The target is a DUF4397 domain-containing protein from Bacteroidota. Its sequence, which may represent a single domain, is: MSNSINVTKCDNELILIAYQWGASFELARILSGNYNSLDVTLDIEAGAYQGGVIVNGVNHPIPPSTHYLYLQPGEYTLVAIGIDWGGPQEFSFTFNGETYALPQNKNPTPDSGVVWTPSPISFTIPAS

The binder is a 63-residue minibinder with the starting sequence: MRQEEIVAAAADLLRELINDPNVKTDEEFLRHADALKKKIGGKDGEEFYLVFEDFLYRLMGRR

Predicted structure:
């Protein structure tokens, strides 16, 4: 199974991090406001980690895009942190076909700051 | 504890503290994390603290 994340909503800041025991690897930092509907794909392949990606759509729409990321083979835990700067809050991504989203039917408490920390997700980068 | 449980505990504590108006400085955040690290204990506690510290610095390093 490929390790692919597709970010579809971001209002305002989404940080995606992969953790191993004793180590962390930022995969992406995605920022948006008025243009919070996205199609940003992160494909995680086996290889030496070469940094994450920063995608900034605060002042313009982000076109559909694919970013290639690398992690050495092993077991990881994916963490998402959704941050709101005030106002509406929207976050949604898929990971390997499963959808993770901030519920749309009410604002969470608090109204700003860290507003979304979905359950972490275990995944494996297989040897290539 | 499983690593995803450790990571979840760190994220939960961060969310609680960063949204608490009475917790303001890195030292205050880390003091709460250290207390829970000790309660968890062992290698699990060490990993918890490392993950929490990493979360904190990513949020404080936002620019």
């Amino acid at each position: 199974m490929s390790n692919s994340i597709n970010v579809t909503k971001c209002d305002n800041e989404l940080i995606l991090i992969a953790y191993q025991w004793g180590a962390s690897f930022e995969l992406a930092r995605i920022l948006s406001g008025n243009y919070n509907s996205l199609d940003v794909t992160l494909d995680i392949e086996a290889g030496a980690y070469q940094g994450g990606v920063i995608v900034n759509g605060v002042n313009h729409p982000i076109p559909p895009s694919t970013h290639y990321l690398y992690l050495q083979p092993g077991e990881y835990t994916l963490v998402a942190i959704g941050i709101d700067w005030g106002g509406p809050q929207e976050f949604s991504f898929t990971f390997n076909g499963e959808t993770y989203a901030l519920p749309q039917n009410k604002n969470p408490t608090p109204d700003s700051g860290v507003v979304w920390t979905p359950s972490p997700i275990s995944f494996t980068i297989p040897a290539s | 504890m499983r690593q995803e449980e450790i990571v979840a505990a760190a994220a939960d504590l961060l969310r609680e503290l960063i949204n608490d108006p009475n917790v303001k400085t890195d030292e205050e955040f880390l003091r709460h994390a250290d207390a829970l690290k000790k309660k968890i204990g062992g290698k699990d506690g060490e990993e918890f603290y490392l993950v929490f510290e990493d979360f904190l610095y990513r949020l404080m390093g936002r620019r």

The site on the target is a surface of strands edged by loops. The strands present nonpolar and aromatic side chains, including Ile17, Tyr19, Val79 and Ile81, along with polar ones such as Ser24, Glu26 and Thr77. The loops contribute Trp21, Val114 and Pro120, among others. The binder meets this surface mainly through its first and third helices. All structures and binding outcomes described here come from prediction and have not been measured.

The first trial makes the substitution Phe55→Glu in the binder's third helix, and our calculations indicate that it is neutral toward complex formation. Phenylalanine rests against the target's Tyr19, Val79 and Ile81, whereas glutamate keeps only Tyr19. Placing a charge beside nonpolar residues is usually costly, so the tie suggests that the ring brings little net benefit here. The starting sequence remains the best design so far.

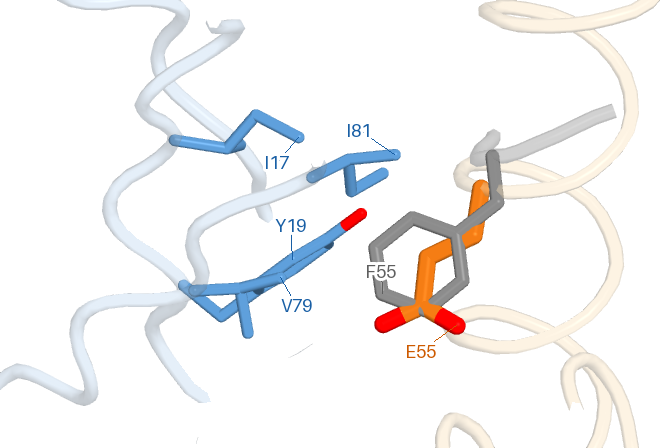
Phe55→Glu is shown with the old side chain in gray, the new one in orange, and target residues Ile17, Tyr19, Val79 and Ile81 in blue. Here and below, any dashes link polar atoms that lie close in one sampled model; the discussion ignores those that don't recur across predictions.

Val7→Ile, when placed in the first helix, leaves predicted binding about where it was. Valine lies against Tyr19, Thr77 and Pro120 of the target, and isoleucine, one carbon larger, also reaches Val79. There appears to be room for the extra bulk but no clear reward, and valine stays.

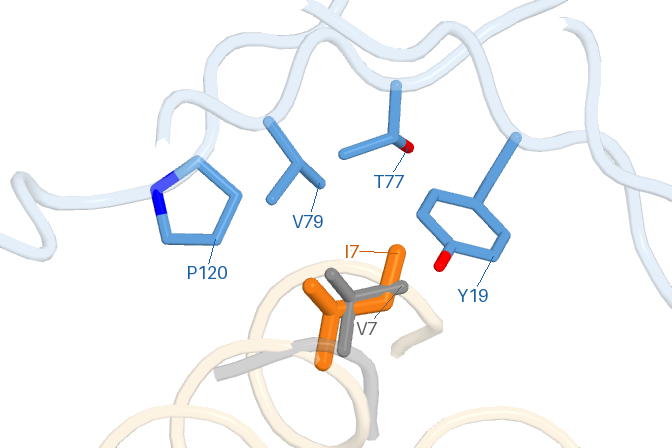
Val7→Ile is shown with target residues Tyr19, Thr77, Val79 and Pro120.

For Asp44→Gly, in the third helix, the computed effect on affinity is neutral. Both residues only graze the target's Trp21, so removing the side chain sacrifices little directly. Elsewhere, the binder's Gln3 loses its packing against target Gln20 and its hydrogen bond to Thr77, without evident cost. Aspartate is retained.

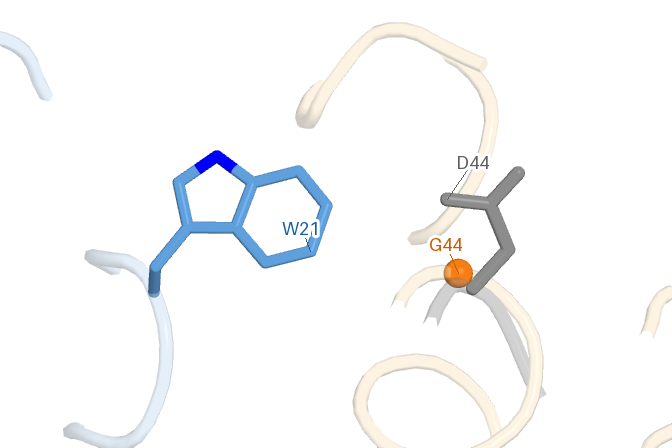
Asp44→Gly is shown with target residue Trp21.

Our calculations indicate that Ile18→Leu, in the first helix, neither favors nor disfavors the complex. Each isomer sits against the target's Val114, and moving the branch point of a nonpolar side chain seems to matter little to this loop. The substitution is not kept.

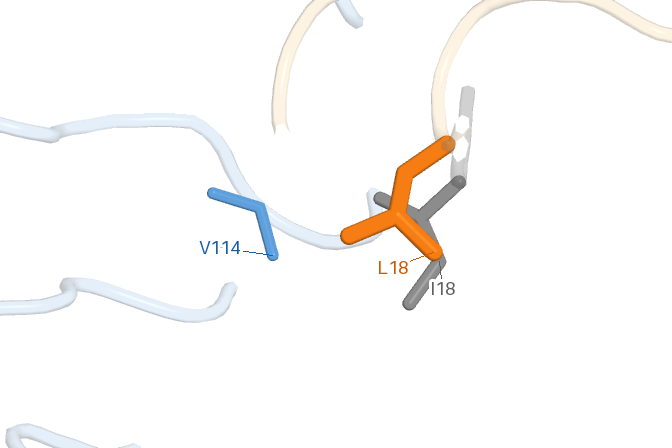
Ile18→Leu is shown with target residue Val114.

Leu50→Asp, introduced into the third helix, leaves modelled binding essentially unchanged. Neither residue makes a lasting contact with the target, which probably explains why so different a side chain is tolerated. The hydrogen bond from binder Gln3 to target Thr77 again disappears, and the starting design stands.

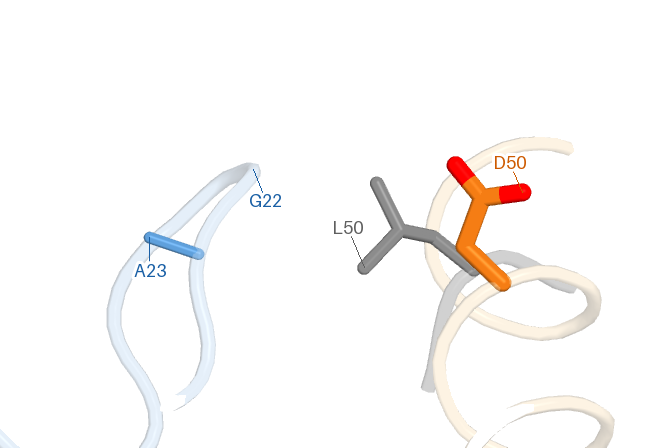
Leu50→Asp is shown with target residues Gly22 and Ala23.

Arg58→Glu, also in the third helix, is predicted to reduce affinity. Arginine lies across the target's Ile17, donates a hydrogen bond to Ser24 and forms a salt bridge with Glu26. The glutamate variant cannot be placed reliably on the target, so its contacts are unknown. A plausible cause is that reversing the charge turns attraction to Glu26 into repulsion. Arginine stays.

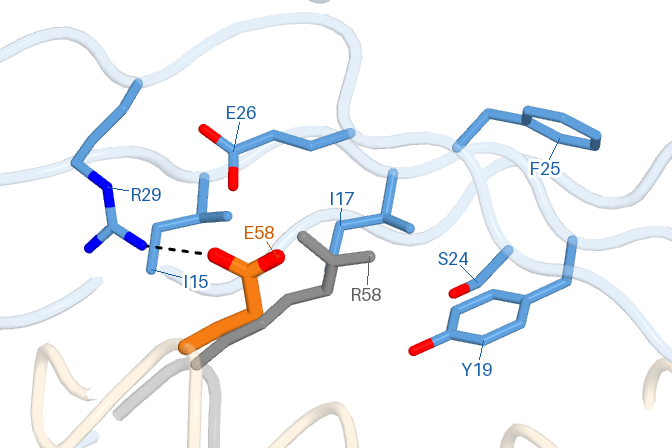
Arg58→Glu is shown with target residues including Ile17, Ser24, Glu26 and Arg29.

The calculations indicate that Leu50→Asn is neutral toward complex formation. Like leucine and aspartate, asparagine finds no consistent partner on the target. Hydrogen bonds from binder Gln3 to target Thr77 and from binder Asp54 to target Ser24 drop out, though with no apparent penalty. Leucine is retained.

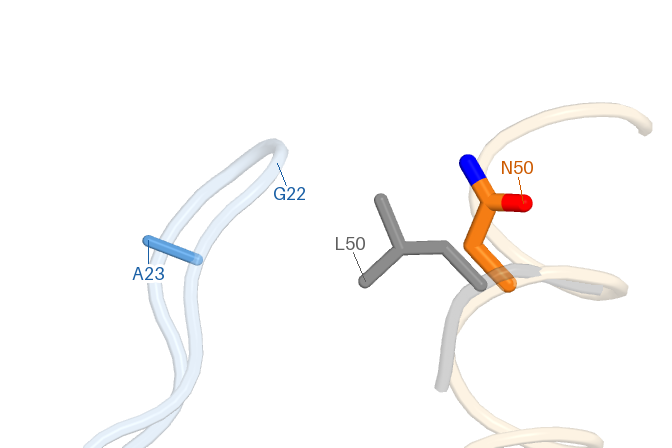
Leu50→Asn is shown with target residues Gly22 and Ala23.

Asp44→Trp, when placed in the best design so far, leaves expected binding much as it was. Aspartate brushes the target's Trp21, but the much larger tryptophan settles against neither that ring nor any other target residue. The binder also loses the hydrogen bond from Gln3 to the target's Gln20 backbone and the packing of Ile6 against Trp21. The substitution is set aside.

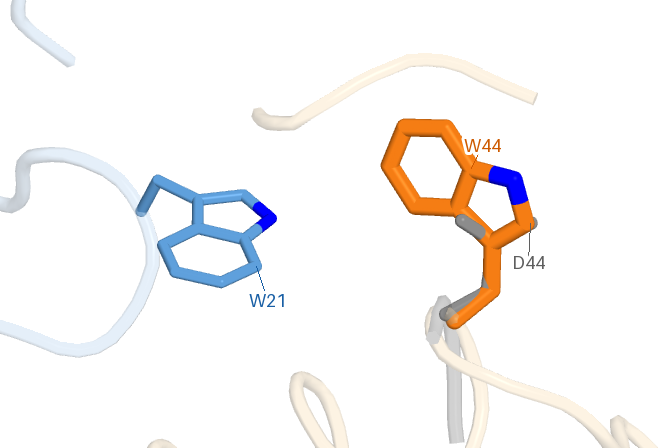
Asp44→Trp is shown with target residue Trp21.

For Phe55→Met, the prediction is enhanced affinity. Methionine keeps the contacts with the target's Tyr19 and Val79 and gives up the one with Ile81, so the gain does not come from touching more residues. Its flexible, unbranched chain may fit this nonpolar surface more comfortably than a rigid ring. The Met55 variant becomes the best design so far.

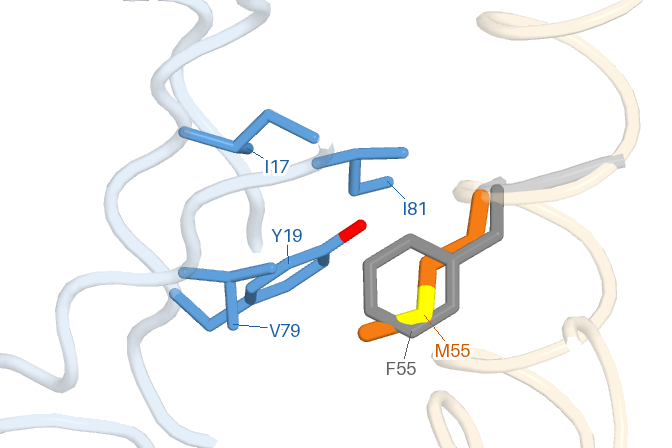
Phe55→Met is shown with target residues Ile17, Tyr19, Val79 and Ile81.

Our calculations indicate that Gln3→Glu, near the start of the first helix, disfavors complex formation. Both side chains lie against the target's Gln20 and Trp21 and hydrogen-bond to the Gln20 backbone. Glutamate loses the bond to Thr77 and adds bonds to the backbone and side chain of Trp21. Since the Thr77 bond has been lost harmlessly before, the likelier cost is that of partly burying a charge where a neutral amide sat. Glutamine stays.

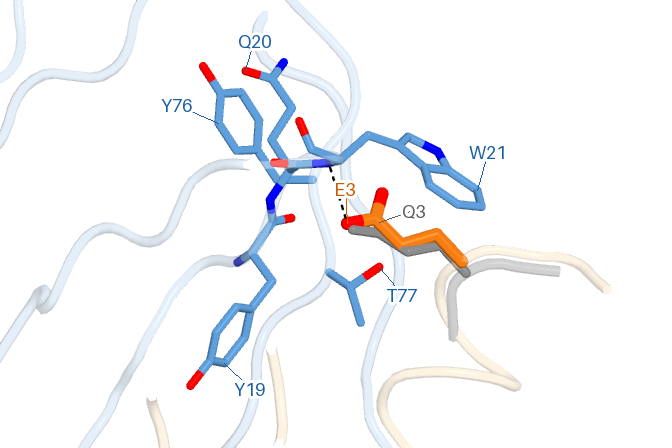
Gln3→Glu is shown with target residues Tyr19, Gln20, Trp21, Tyr76 and Thr77.

Arg58→Phe, when placed in the Met55 design, shifts predicted binding unfavorably. The ring leans on the target's Ile17 and Glu26, and the binder backbone here still hydrogen-bonds to target Arg29. However, phenylalanine can supply neither the hydrogen bond to Ser24 nor the salt bridge to Glu26, and packing apparently does not replace them. Arginine is retained.

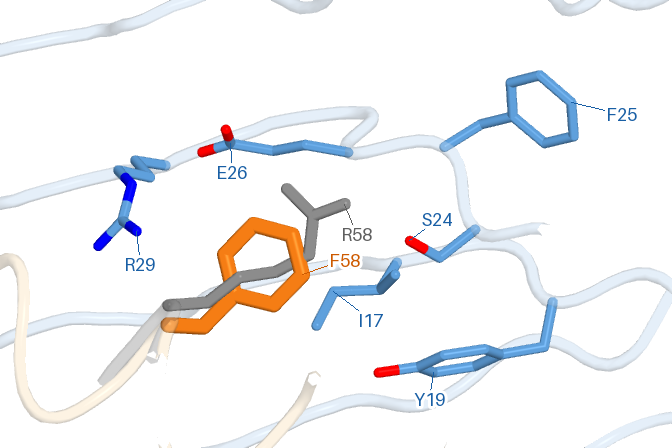
Arg58→Phe is shown with target residues including Ile17, Ser24, Glu26 and Arg29.

Val51→Ala, in the third helix, is computed to lower affinity. Valine presses against the target's Tyr19, which alanine scarcely reaches. The binder's Gln3 gains hydrogen bonds to the target backbone at Tyr19 and Trp21, and its Arg15 gains packing against Thr117, but these do not compensate. Nonpolar cover for the tyrosine ring seems to matter, and valine stays.

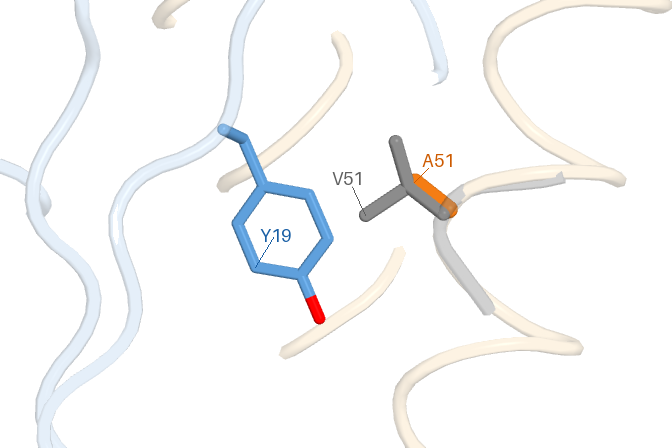
Val51→Ala is shown with target residue Tyr19.

The calculations indicate that Asp54→Tyr, one turn farther along the helix, strongly disfavors the complex. Aspartate sits against the target's Tyr19 and hydrogen-bonds to both Tyr19 and Ser24. With tyrosine, no trustworthy bound arrangement emerges. The bulky ring probably cannot fit where a short carboxylate meets these hydroxyl groups, although crowding and lost bonds cannot be separated here. Aspartate is retained.

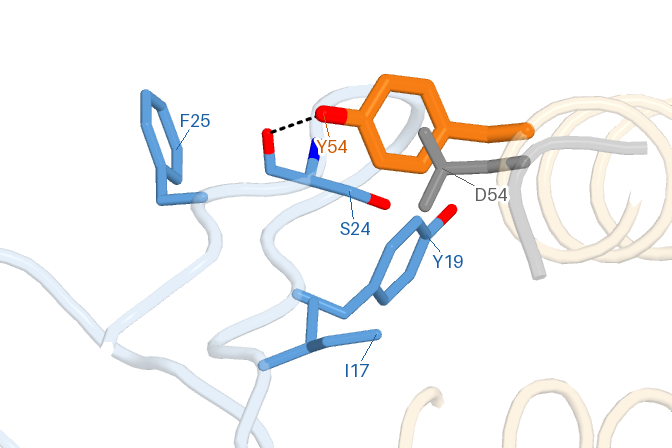
Asp54→Tyr is shown with target residues Ile17, Tyr19, Ser24 and Phe25.

Asp44→Leu, introduced into the best design so far, weakens modelled binding. Leucine has no stable target contact in place of aspartate's glancing one with Trp21, but other binder residues shift. Gln3 trades its bond to target Thr77 for one to the Trp21 backbone, Ile6 leaves Trp21, and Glu47 loses its bond to the Gly22 backbone. Binder Leu50 now meets Gly22, and Arg58 approaches the like charge of target Arg29. Because glycine and tryptophan were tolerated in the starting design, the penalty may be indirect, and its cause is uncertain. Aspartate stays.

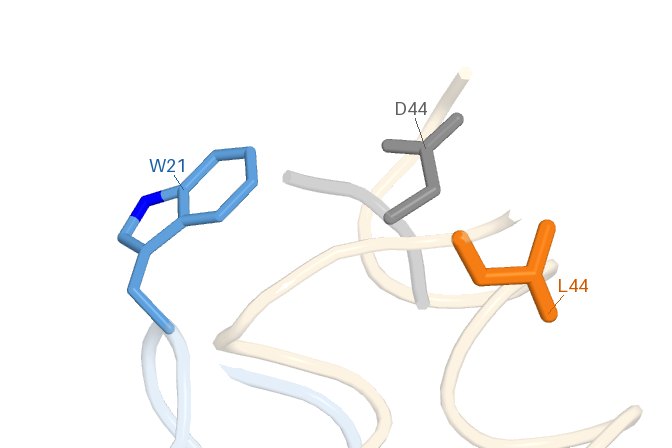
Asp44→Leu is shown with target residue Trp21.

For Met55→Tyr, the prediction is reduced affinity. Tyrosine touches the target's Ile81 as well as methionine's partners, Tyr19 and Val79, just as phenylalanine did. Both aromatic residues thus fare worse than methionine despite their wider reach, which supports the inference that adaptable nonpolar packing suits this position. Methionine is retained.

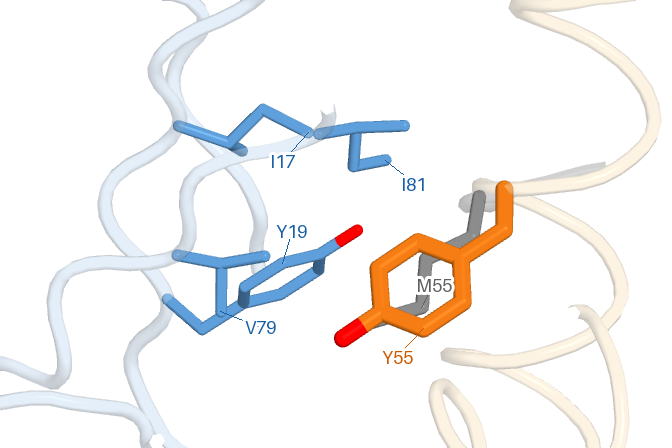
Met55→Tyr is shown with target residues Ile17, Tyr19, Val79 and Ile81.

Our calculations indicate that Ile18→Ser strongly favors complex formation. Isoleucine only rests against the target's Val114, whereas serine keeps that contact and hydrogen-bonds to the Val114 backbone. The binder's Asn19 also bonds to that backbone, its Leu14 comes against Val114, and its Met55 reaches target Ile81. A small polar residue may let the helix settle closer to the loop while satisfying a backbone group, which neither isoleucine nor leucine can do with its side chain. Ser18 joins Met55 in the best design so far.

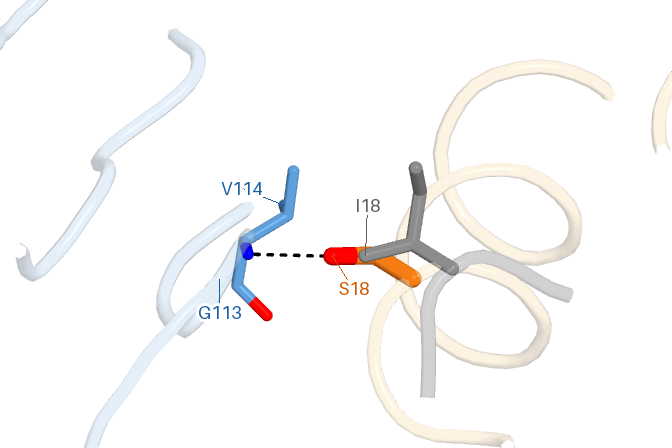
Ile18→Ser is shown with target residues Gly113 and Val114.

Arg58→Met, when placed in this design, shifts computed binding unfavorably. Methionine lies against the target's Ile15 and Ile17, and the backbone hydrogen bond to target Arg29 persists, but arginine's interactions with Ser24 and Glu26 are gone. A long, flexible chain appears insufficient without the charged tip, and arginine stays.

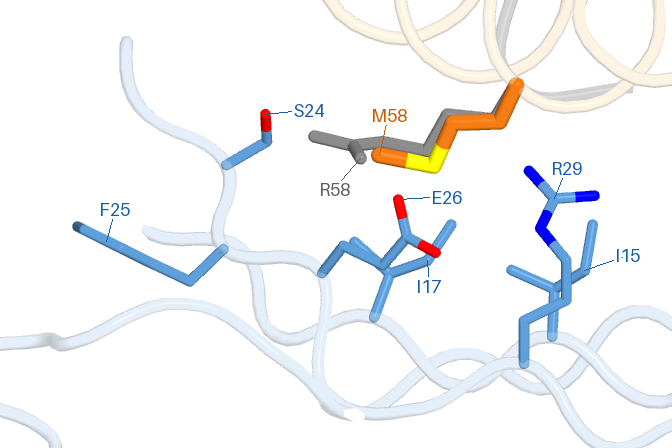
Arg58→Met is shown with target residues including Ile15, Ile17, Ser24 and Glu26.

Arg58→Tyr is predicted to diminish affinity. Tyrosine covers the target's Ile15, Ile17 and Glu26 and keeps the backbone bond to Arg29, yet its hydroxyl recovers neither the Ser24 bond nor the salt bridge. Meanwhile, binder Gln3 moves a hydrogen bond from the backbone of target Gln20 to that of Trp21, and binder Ile6 loses touch with Trp21. The four replacements together suggest that arginine's polar interactions are what count, and it is retained.

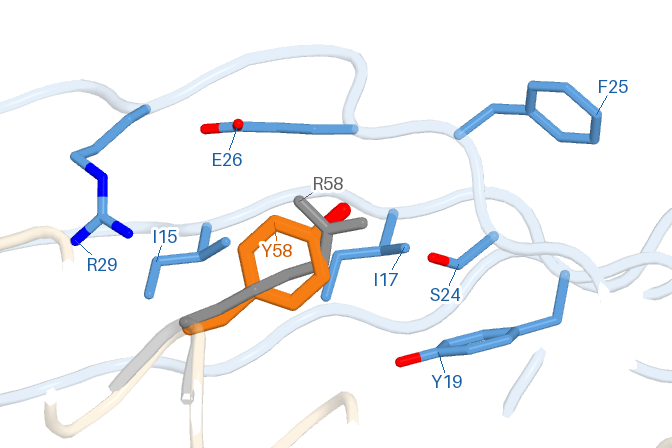
Arg58→Tyr is shown with target residues including Ile15, Ile17, Ser24, Glu26 and Arg29.

The calculations indicate that Arg15→Leu, in the first helix, favors complex formation. Arginine touches the target's Val114 and hydrogen-bonds to Thr117, while leucine gives up that bond and nestles against both Val114 and Val115. Binder Leu14 gains contact with target Ile81 and binder Arg62 forms a salt bridge with Glu13, although binder Asn19 loses its bond to the Val114 backbone. A nonpolar side chain probably matches these valines better, and Leu15 is carried forward.

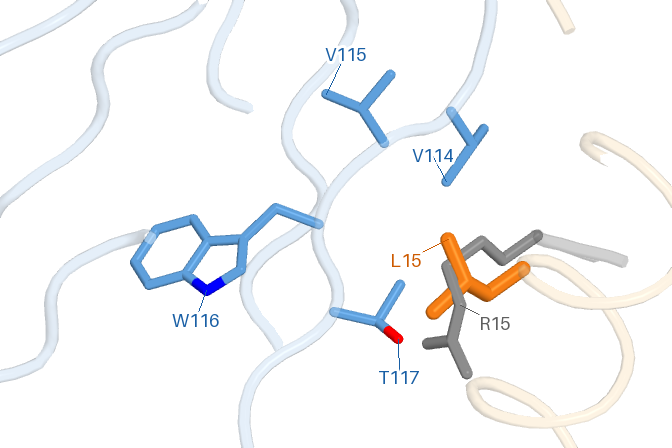
Arg15→Leu is shown with target residues Val114, Val115, Trp116 and Thr117.

The best design overall carries Arg15→Leu/Ile18→Ser/Phe55→Met. It is predicted to bind far better than the starting design, and its interface is modelled with confidence. Its sequence is: MRQEEIVAAAADLLLELSNDPNVKTDEEFLRHADALKKKIGGKDGEEFYLVFEDMLYRLMGRR

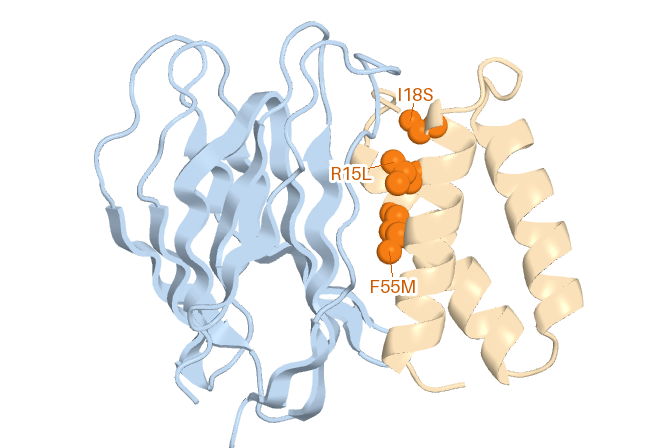
The final complex is shown with the target in pale blue, the binder in pale orange, and the side chains of Leu15, Ser18 and Met55 as orange spheres.

The predictions favor a binder whose third helix combines specific polar contacts with modestly sized nonpolar ones. Position 54 is well served by aspartate, bonded to the target's Tyr19 and Ser24, and position 58 by arginine, paired with Ser24 and Glu26. Beside them, valine at 51 covers Tyr19, and a flexible methionine at 55 lies over Tyr19, Val79 and Ile81.

On the first helix, the predictions favor a neutral glutamine at position 3 beside the target's Gln20 and Trp21, valine or isoleucine at 7, and leucine at 15 against Val114 and Val115. The largest computed gain comes from serine at 18, a small side chain able to hydrogen-bond to the target's loop backbone.

The changes to avoid, by the same predictions, are a negative charge at binder position 3, trimming 51 to alanine, an aromatic ring at 54 or 55, and an acidic, aromatic or nonpolar replacement at 58. Positions 44 and 50 make little contact with the target and yield no gain among the residues tried, although leucine at 44 shows that even a peripheral substitution can carry a predicted cost.